# Shaping a nanobody against a Pseudomonas Rieske protein

The surface this nanobody covers on its target, a Rieske domain-containing protein from Pseudomonas, is a patch of short strands and loops, with nonpolar side chains alongside charged ones. Every structure and binding outcome described here is computed, not measured.

Target sequence: MTFHAVASLDQLDEHRPLRVQAGTEDIVLVRQGERVRAYQANCPHEGAPLEQGAVCGGLLICPWHKAAFAVDEGAVCEPPALAGLRRHAVQVRDGQVWGDEQALPEAKDHSLTVDAHL

Starting nanobody: QVQLVESGGGLVQAGGSLRLSCAASGYIDSIFLMGWYRQAPGKERELVAGIFLSYGGTYYADSVKGRFTISRDNAKNTVYLQMNSLKPEDTAVYYCAAISDDNLESLYWGQGTQVTVSS

Modelled complex:
Amino acid sequence: MTFHAVASLDQLDEHRPLRVQAGTEDIVLVRQGERVRAYQANCPHEGAPLEQGAVCGGLLICPWHKAAFAVDEGAVCEPPALAGLRRHAVQVRDGQVWGDEQALPEAKDHSLTVDAHL
Amino acid sequence: QVQLVESGGGLVQAGGSLRLSCAASGYIDSIFLMGWYRQAPGKERELVAGIFLSYGGTYYADSVKGRFTISRDNAKNTVYLQMNSLKPEDTAVYYCAAISDDNLESLYWGQGTQVTVSS
């Protein structure tokens, strides 16, 4: 695990993903109230920059083709993406957001790749 | 500029079924997603199911998969939530919501319909 200070909590708008750099890895931060989650910065479909998308109603929406991902775990909700987002661990310490450069292992029950078409 | 009207809530015994409806009206041509959220007492509002109006993709929260089905009637601009095998923990106010392509950062909300599942 290699945590980096990547943002202050005050920089995070609940409706907009924020792209930051954790060491050499680009990630996006998504804030829901006091919780912060981190995901791969680029859409798994064609690499769209997810910070140019939107966060609405518990969904992270890709700017190019409207692939949609559940904010809670990054699970894919709307094609054309076939896989969910890779997740990164996050800690909030004294109003600072710390992100792990290393992605978390895929969850076993992250099952949206079964029967997806594209 | 989008109005959402829910119906179909009520009281039902555990194991029973309900069908919720949400009719959209107003400036509806650019609706990207319609969905159902629920809020139980003392809890935050959570996304339960959604249907995307471009490709027809659907989303279900893990707690309702296999029991709830979202569907759409394009001719009536109406979405439905068929709720089967209802449990007491499904008790909540259910809200219809919509996201428009014109502004992906905001939701339109209905007034909500109460669903109560007795044991």

Numbering is sequential along each chain, not by an antibody scheme. At the start, the binder's CDR2 loop covers target Leu59, Ala68, Ala70, Cys77 and Glu78. CDR1 meets target Ile61 and Lys66, while CDR3 reaches target His15, Arg16, Cys56, Gly57 and Lys66. Each round is compared with the parent sequence, meaning the best design so far, and swaps carry forward only where stated.

## Round 1: Y59N

What happens when asparagine replaces the binder's Tyr59 in CDR2?

Result: Y59N is a poorer predicted binder. The tyrosine rests against target Ala70 and Cys77, whereas the variant cannot be placed reliably. A small polar side chain probably covers this nonpolar spot less well.

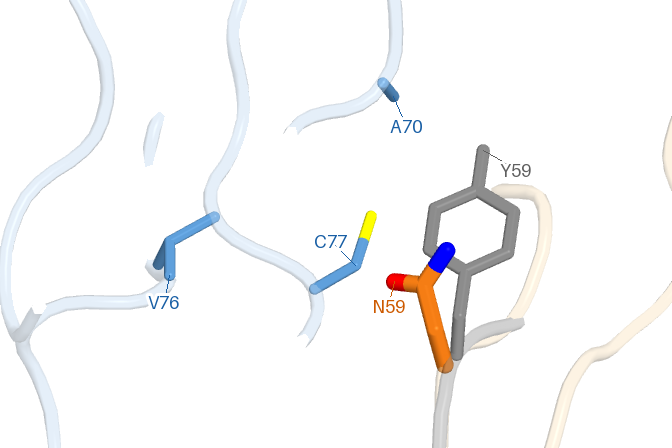
Y59N laid onto the parent's pose near target Ala70 and Cys77, with the old side chain gray, the new one orange and target residues blue. Only one of the repeated predictions is pictured each time, with dashes for its possible hydrogen bonds; the text goes by what most predictions agree on, which may be fewer bonds.

## Round 2: L104I

Does it matter where the side chain branches at binder position 104 in CDR3?

Result: With L104I, the nanobody is a poorer predicted binder. Leucine lies against target Lys66, and no dependable pose emerges with isoleucine. Branching nearer the backbone may fit this loop less comfortably.

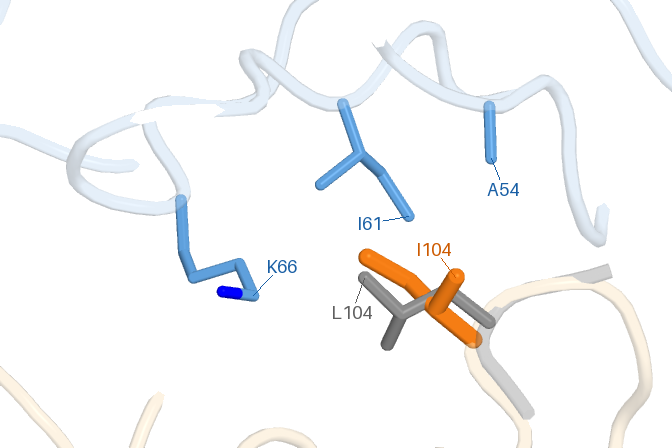
L104I beside target Ala54, Ile61 and Lys66.

## Round 3: F32Q

How does glutamine fare in place of the binder's Phe32 in CDR1?

Result: F32Q makes a poorer predicted binder. The ring covers target Ile61 and Lys66; without it, the binding arrangement is uncertain. Phenylalanine plausibly suits isoleucine and the hydrocarbon stem of lysine better than an amide does.

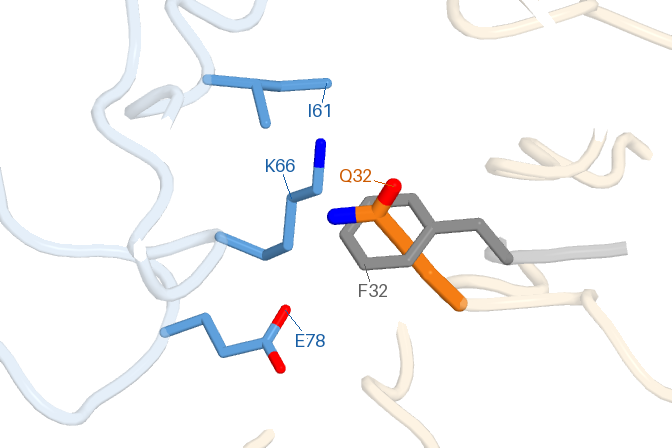
F32Q near target Ile61, Lys66 and Glu78.

## Round 4: I51H

What follows from exchanging the binder's Ile51 in CDR2 for histidine?

Result: I51H is a better predicted binder and becomes the parent sequence. Neither residue touches the target consistently, and binder Ser54 loses its hydrogen bond to target Glu78. The contacts do not explain the gain.

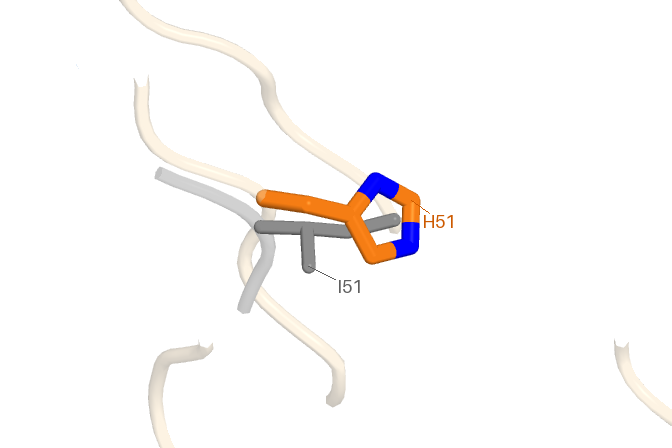
I51H, with no target residue near enough to draw.

## Round 5: Y55A/Y59L/L104K

What if two CDR2 tyrosines shrink while CDR3 takes a lysine?

Result: Y55A/Y59L/L104K is a far poorer predicted binder. In the parent, binder Tyr55 lies along target Glu78, Pro79 and Pro80, binder Tyr59 covers target Ala70 and Cys77, and binder Leu104 meets target Ile61 and Lys66. The variant has no trustworthy placement. Lost aromatic surface and a positive charge near target Lys66 could both contribute.

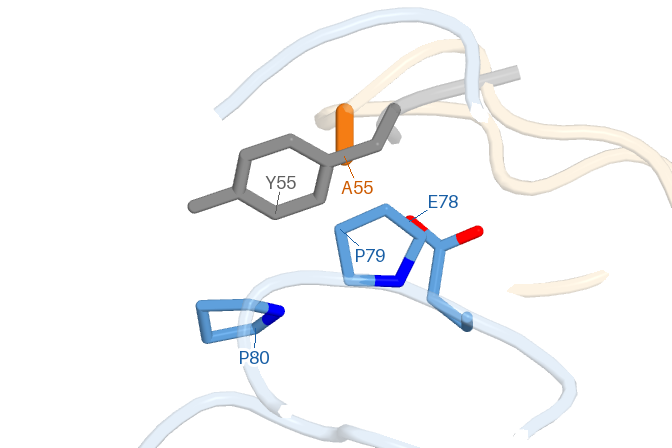
Y55A with target Glu78, Pro79 and Pro80.

## Round 6: F52V/T58S/Y59F

How does the binder respond to trimming three CDR2 side chains?

Result: F52V/T58S/Y59F yields a poorer predicted binder. The parent's Phe52 sits among target Leu59, Ala68, Cys77 and Glu78, its Thr58 grazes target Cys77, and its Tyr59 covers target Ala70 and Cys77. The new pose is unresolved. Valine may be too short to replace the ring, but no swap is isolated.

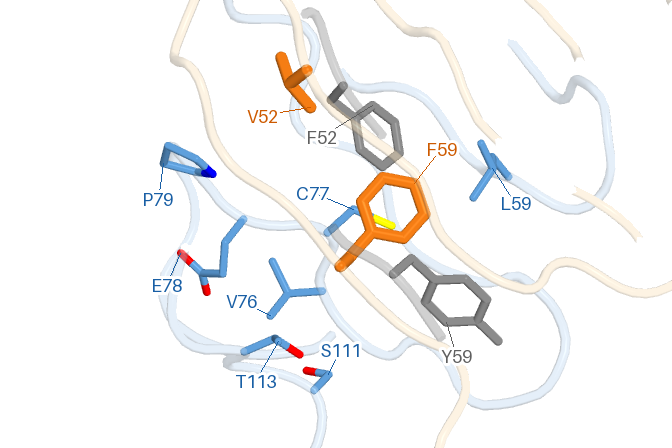
Y59F and F52V near target Leu59, Cys77 and Glu78.

## Round 7: F52Y

What does adding a hydroxyl to the binder's Phe52 do?

Result: The F52Y variant is a poorer predicted binder. Tyrosine hydrogen-bonds to the backbone of target Lys66 and Ala68 and lies against target Cys77 and Pro79, but gives up packing on target Leu59, Ala68 and Glu78. Among other rearrangements, binder Tyr55 loses its hold on target Glu78. The new bonds apparently do not repay these losses.

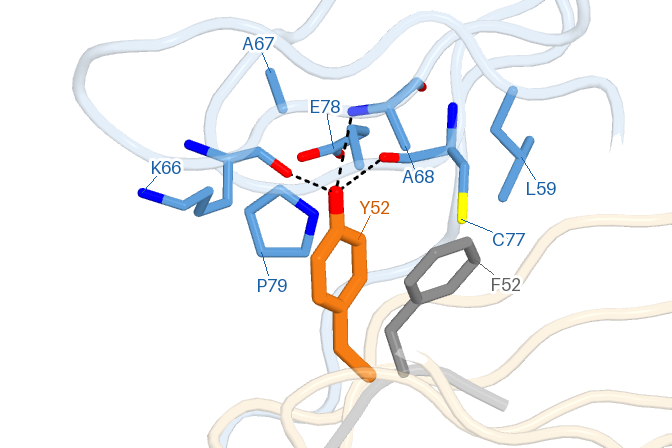
F52Y among target Leu59, Lys66, Ala68, Cys77 and Pro79.

## Round 8: G56N/G57S/Y59Q

How do polar replacements for two glycines and a tyrosine play out in CDR2?

Result: G56N/G57S/Y59Q is a poorer predicted binder. Binder Asn56 finds no lasting contact, binder Ser57 lacks the glycine's backbone hydrogen bond to target Glu78, and binder Gln59 meets target Leu59 instead of Ala70 and Cys77. The whole nanobody shifts, perhaps because the loop loses both glycine flexibility and an aromatic anchor.

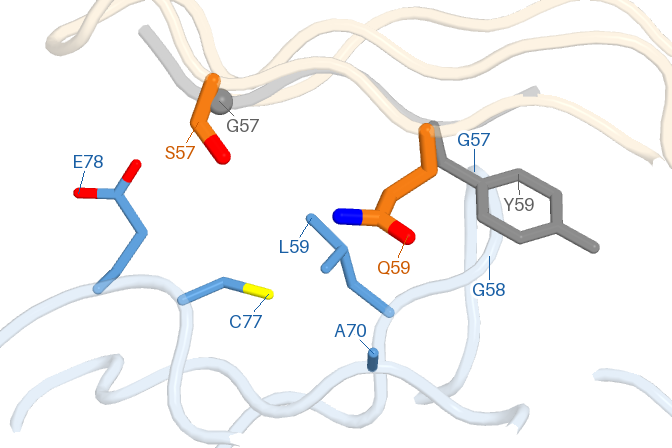
Y59Q and G57S near target Leu59, Ala70, Cys77 and Glu78, with the old binder laid onto the new pose.

## Round 9: G56S

What if only the binder's Gly56 changes, this time to serine?

Result: G56S is a comparable predicted binder, so the parent sequence stays. Glycine only brushes target Glu78, and serine has no regular partner, suggesting room for a small side chain. Binder Leu107 loses its packing on target Cys56 and Gly57 without evident net cost.

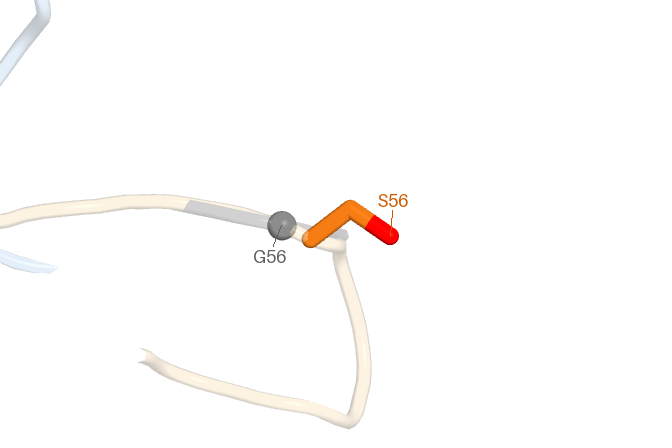
G56S, with no target residue within drawing range.

## Round 10: F52L

How does leucine compare with phenylalanine at binder position 52?

Result: As a predicted binder, F52L is about level with the parent and is not kept. Leucine retains target Ala68 and Cys77 but releases Leu59 and Glu78. Binder Tyr55 also leaves target Glu78, while binder Thr58 gains a backbone hydrogen bond to it. A sizeable nonpolar side chain seems sufficient here, even without a ring.

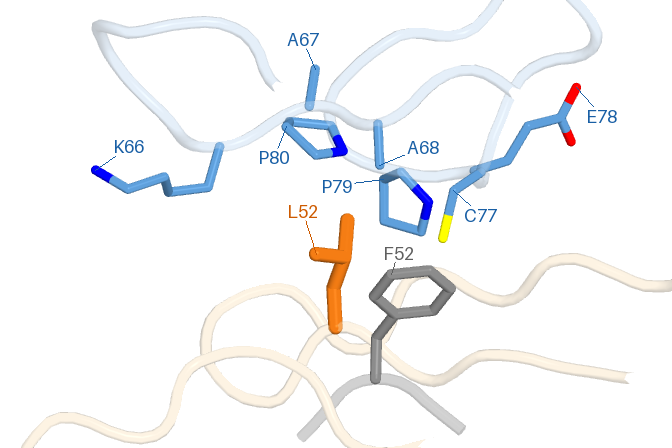
F52L near target Ala68, Cys77 and Glu78.

## Round 11: L107I

What is the effect of isoleucine at the binder's Leu107 in CDR3?

Result: L107I is neither a better nor a poorer predicted binder, and leucine stays. Leucine touches target Cys56 and Gly57, isoleucine only Cys56. That remaining nonpolar contact may be enough.

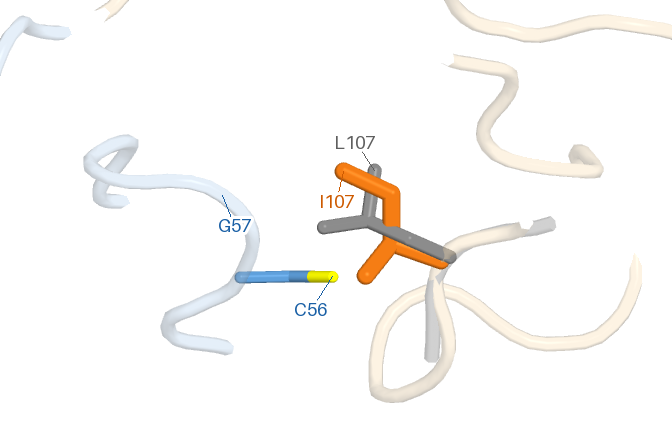
L107I beside target Cys56 and Gly57.

## Round 12: L107T

And what about threonine at the same binder position?

Result: L107T gives a poorer predicted binder. Where leucine rests on target Cys56 and Gly57, the variant's placement is in doubt. Threonine branches like the tolerated isoleucine, so its smaller size or polarity is the likelier cause.

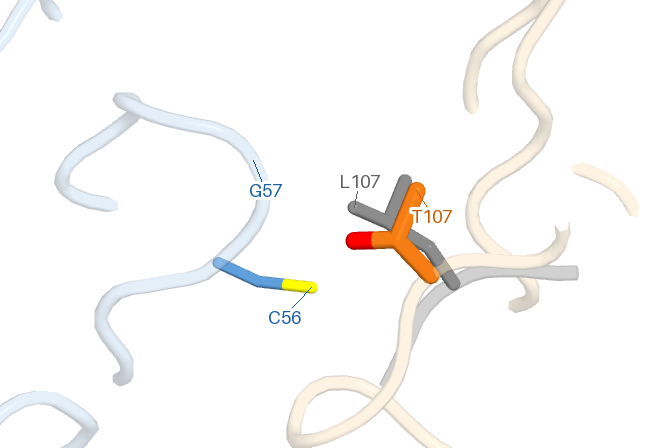
L107T beside target Cys56 and Gly57.

## Round 13: T58I

What happens when the binder's Thr58 in CDR2 becomes isoleucine?

Result: T58I is a far better predicted binder and is carried forward. Threonine merely skims target Cys77. Isoleucine nestles against Thr113 and Asp115 in the target's C-terminal stretch and forms a backbone-to-backbone hydrogen bond with that threonine. Binder Gly56 pairs likewise with target Asp115, which binder His51 now also touches and hydrogen-bonds. The larger nonpolar side chain probably helps seat this stretch along CDR2, extending the interface.

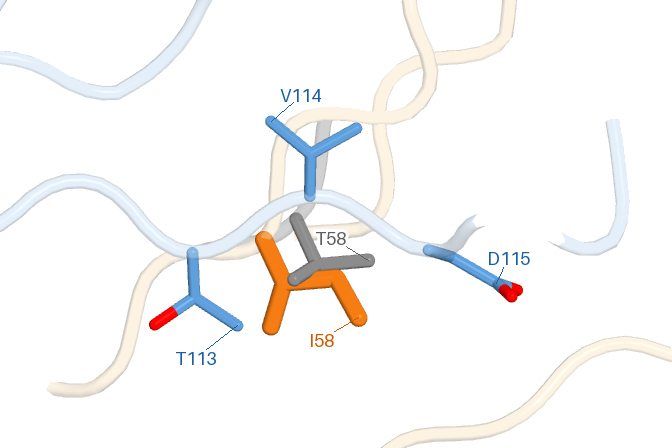
T58I with target Thr113, Val114 and Asp115.

## Round 14: L33I/I99L/L107K

What comes of two isomer swaps, in CDR1 and CDR3, plus a lysine at binder position 107?

Result: L33I/I99L/L107K produces a far poorer predicted binder. The parent's Leu33 grazes target Leu59, and its Ile99 and Leu107 share target Cys56. No convincing arrangement appears for the variant. Placing a charge in that nonpolar contact may be costly, though the other swaps could matter too.

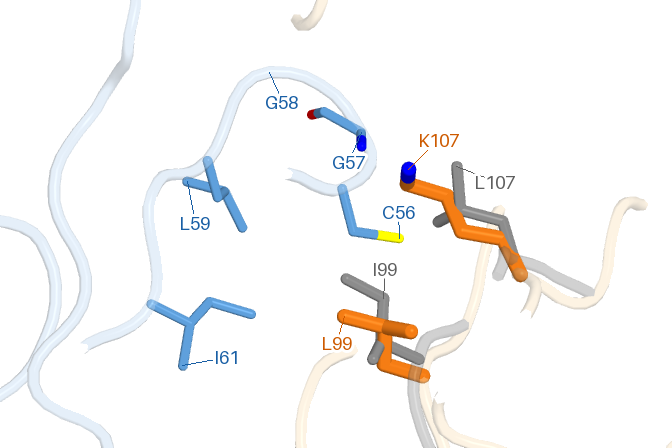
L107K and I99L laid onto the parent's pose near target Cys56, Gly57, Leu59 and Ile61.

## Round 15: L33Y/L53I/E105R

How does the binder fare with a ring in CDR1, an isomer in CDR2 and a charge reversal in CDR3?

Result: L33Y/L53I/E105R is a better predicted binder, and all three swaps enter the parent sequence. Binder Tyr33 rests on target Leu59, which leucine hardly reached, while binder position 53 still only brushes target Leu118.

Binder Arg105 gives up glutamate's salt bridge to target Arg16. Instead it hydrogen-bonds to the backbone of target His15 and Gly53 and lies along target His15, Arg16 and Ala54. Together, the gains may outweigh the neighbouring like charges and some lost packing by binder Leu47 and Tyr55, but no single swap can take the credit.

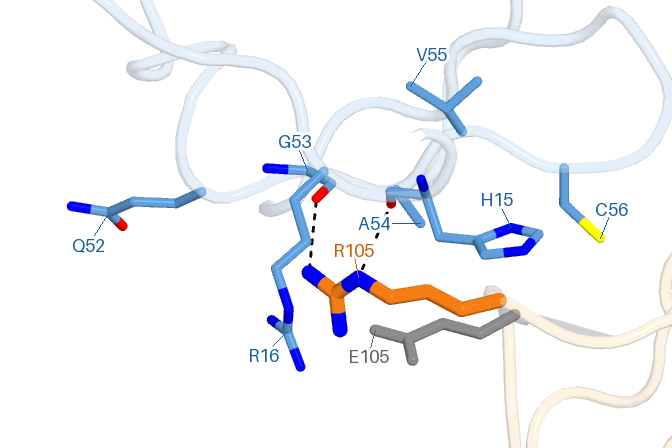
E105R among target His15, Arg16, Gly53 and Ala54.

## Round 16: I58A

What does alanine do in place of the binder's Ile58?

Result: With I58A, the design is a far poorer predicted binder. Alanine leaves target Thr113 and Asp115 and only skims Cys77, and binder His51 and Gly56 lose their bonds to target Asp115. Even the backbone pairing therefore seems to depend on nonpolar bulk that neither alanine nor threonine supplies.

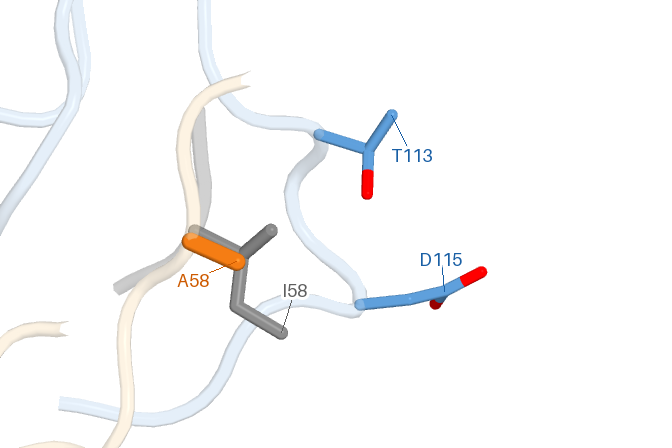
I58A near target Thr113 and Asp115.

## Round 17: F52M/Y59F/R105E

What if binder position 105 returns to glutamate while two CDR2 aromatics change?

Result: F52M/Y59F/R105E is a far poorer predicted binder. Glutamate restores the salt bridge to target Arg16, but the nanobody shifts. Binder Met52 keeps only target Ala68, and binder Phe59 now covers target Leu59, Ala68 and Cys77. Binder His51 and Tyr55 lose their hydrogen bonds to target Asp115 and Glu78, respectively. Disruption of CDR2 plausibly contributes, though the swaps cannot be separated.

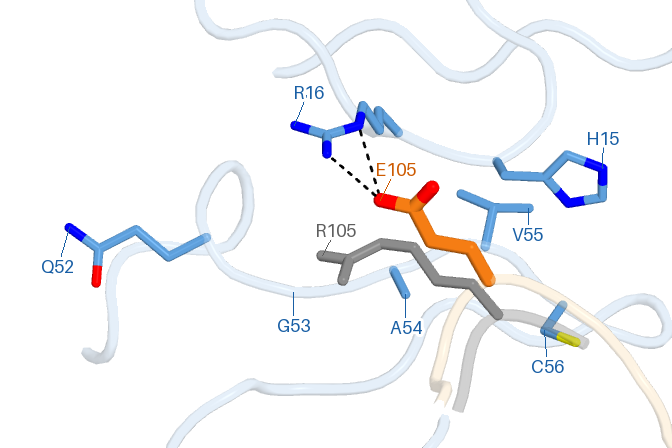
R105E among target His15, Arg16, Gly53 and Ala54.

## Round 18: Y33L/Y55S/L104I

How does one swap in each of the binder's CDRs affect it?

Result: A far poorer predicted binder comes from Y33L/Y55S/L104I. Binder Leu33 scarcely reaches target Leu59. Binder Ser55 hydrogen-bonds to target Glu78 but lacks the ring's packing there and on target Pro79. Binder Ile104 trades target Lys66 for Ala54, keeping Ile61. Binder Gly56 and Gly57 also lose backbone bonds to the target, suggesting that the combined change loosens CDR2.

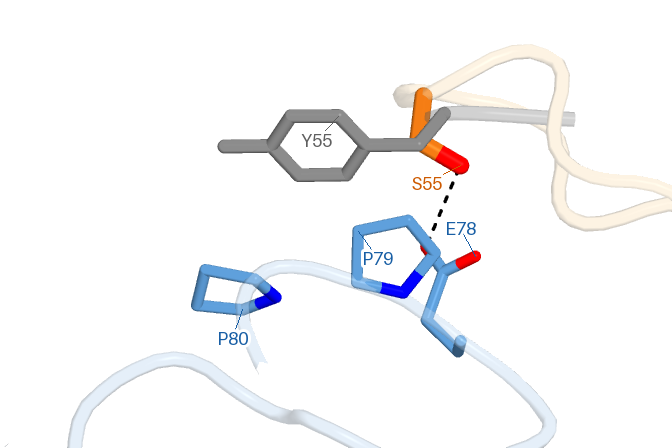
Y55S with target Glu78, Pro79 and Pro80.

## Round 19: Y33F/I58S/Y59L

What follows when the binder's Tyr33 sheds its hydroxyl and two CDR2 residues get smaller?

Result: Y33F/I58S/Y59L makes a far poorer predicted binder. Binder Phe33 still meets target Leu59, but binder Ser58 only brushes target Leu112 through Val114, and the binder's new Leu59 keeps target Cys77 without Ala70. The pose moves, and binder His51 releases target Asp115. This echoes I58A, although the accompanying swaps may add to the loss.

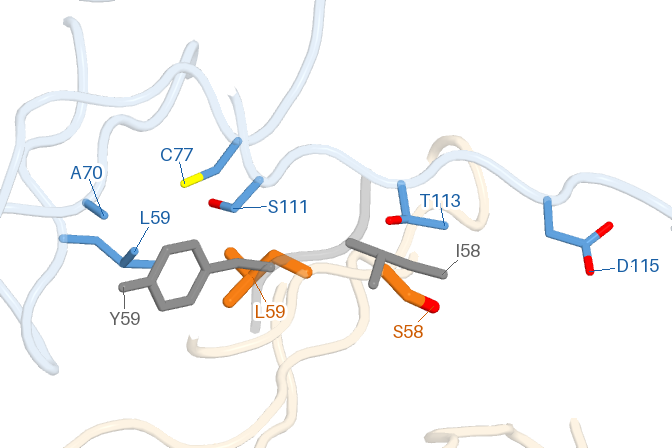
I58S and Y59L near target Ala70, Cys77, Thr113 and Asp115.

## The best design

The design from round 15 is the best overall and a far better predicted binder than the start. It carries L33Y/I51H/L53I/T58I/E105R.

Final sequence: QVQLVESGGGLVQAGGSLRLSCAASGYIDSIFYMGWYRQAPGKERELVAGHFISYGGIYYADSVKGRFTISRDNAKNTVYLQMNSLKPEDTAVYYCAAISDDNLRSLYWGQGTQVTVSS

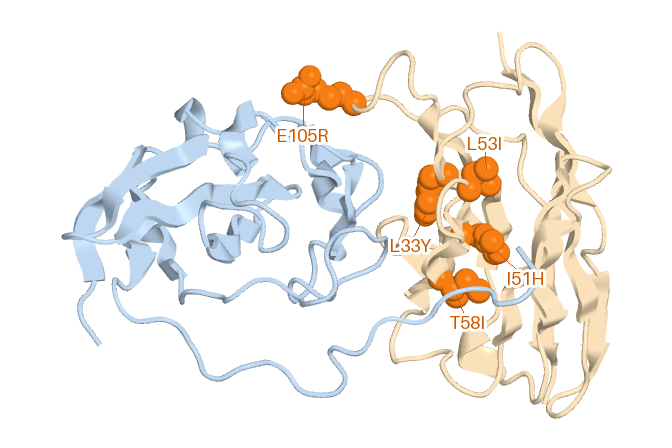
The final complex, with the target pale blue, the binder pale orange and side chains that differ from the start as orange spheres.

## What this target wants from a binder

The predictions favor a CDR2 that engages both the patch around target Cys77 and the target's C-terminal stretch. Isoleucine at binder position 58 has the clearest support, lying against target Thr113 and Asp115 while binder His51 and Gly56 hydrogen-bond to that aspartate. Binder position 52 suits phenylalanine or leucine. Tyrosine is favored at binder positions 59 and 55, though the evidence for 55 comes only from combined swaps.

Elsewhere, the models favor binder Phe32 and Leu104 over target Ile61 and Lys66, with binder Asp101 forming a salt bridge to that lysine, and leucine or isoleucine at binder position 107 against target Cys56. Binder Tyr33 and Arg105 add packing and hydrogen bonds, respectively, but are supported only as a group with Ile53.

The predictions argue against shrinking binder position 58, adding a ring hydroxyl at 52, moving the branch at 104, or placing smaller polar side chains at 32, 59 or 107. On this surface, they favor new polar contacts when the main nonpolar packing survives alongside them.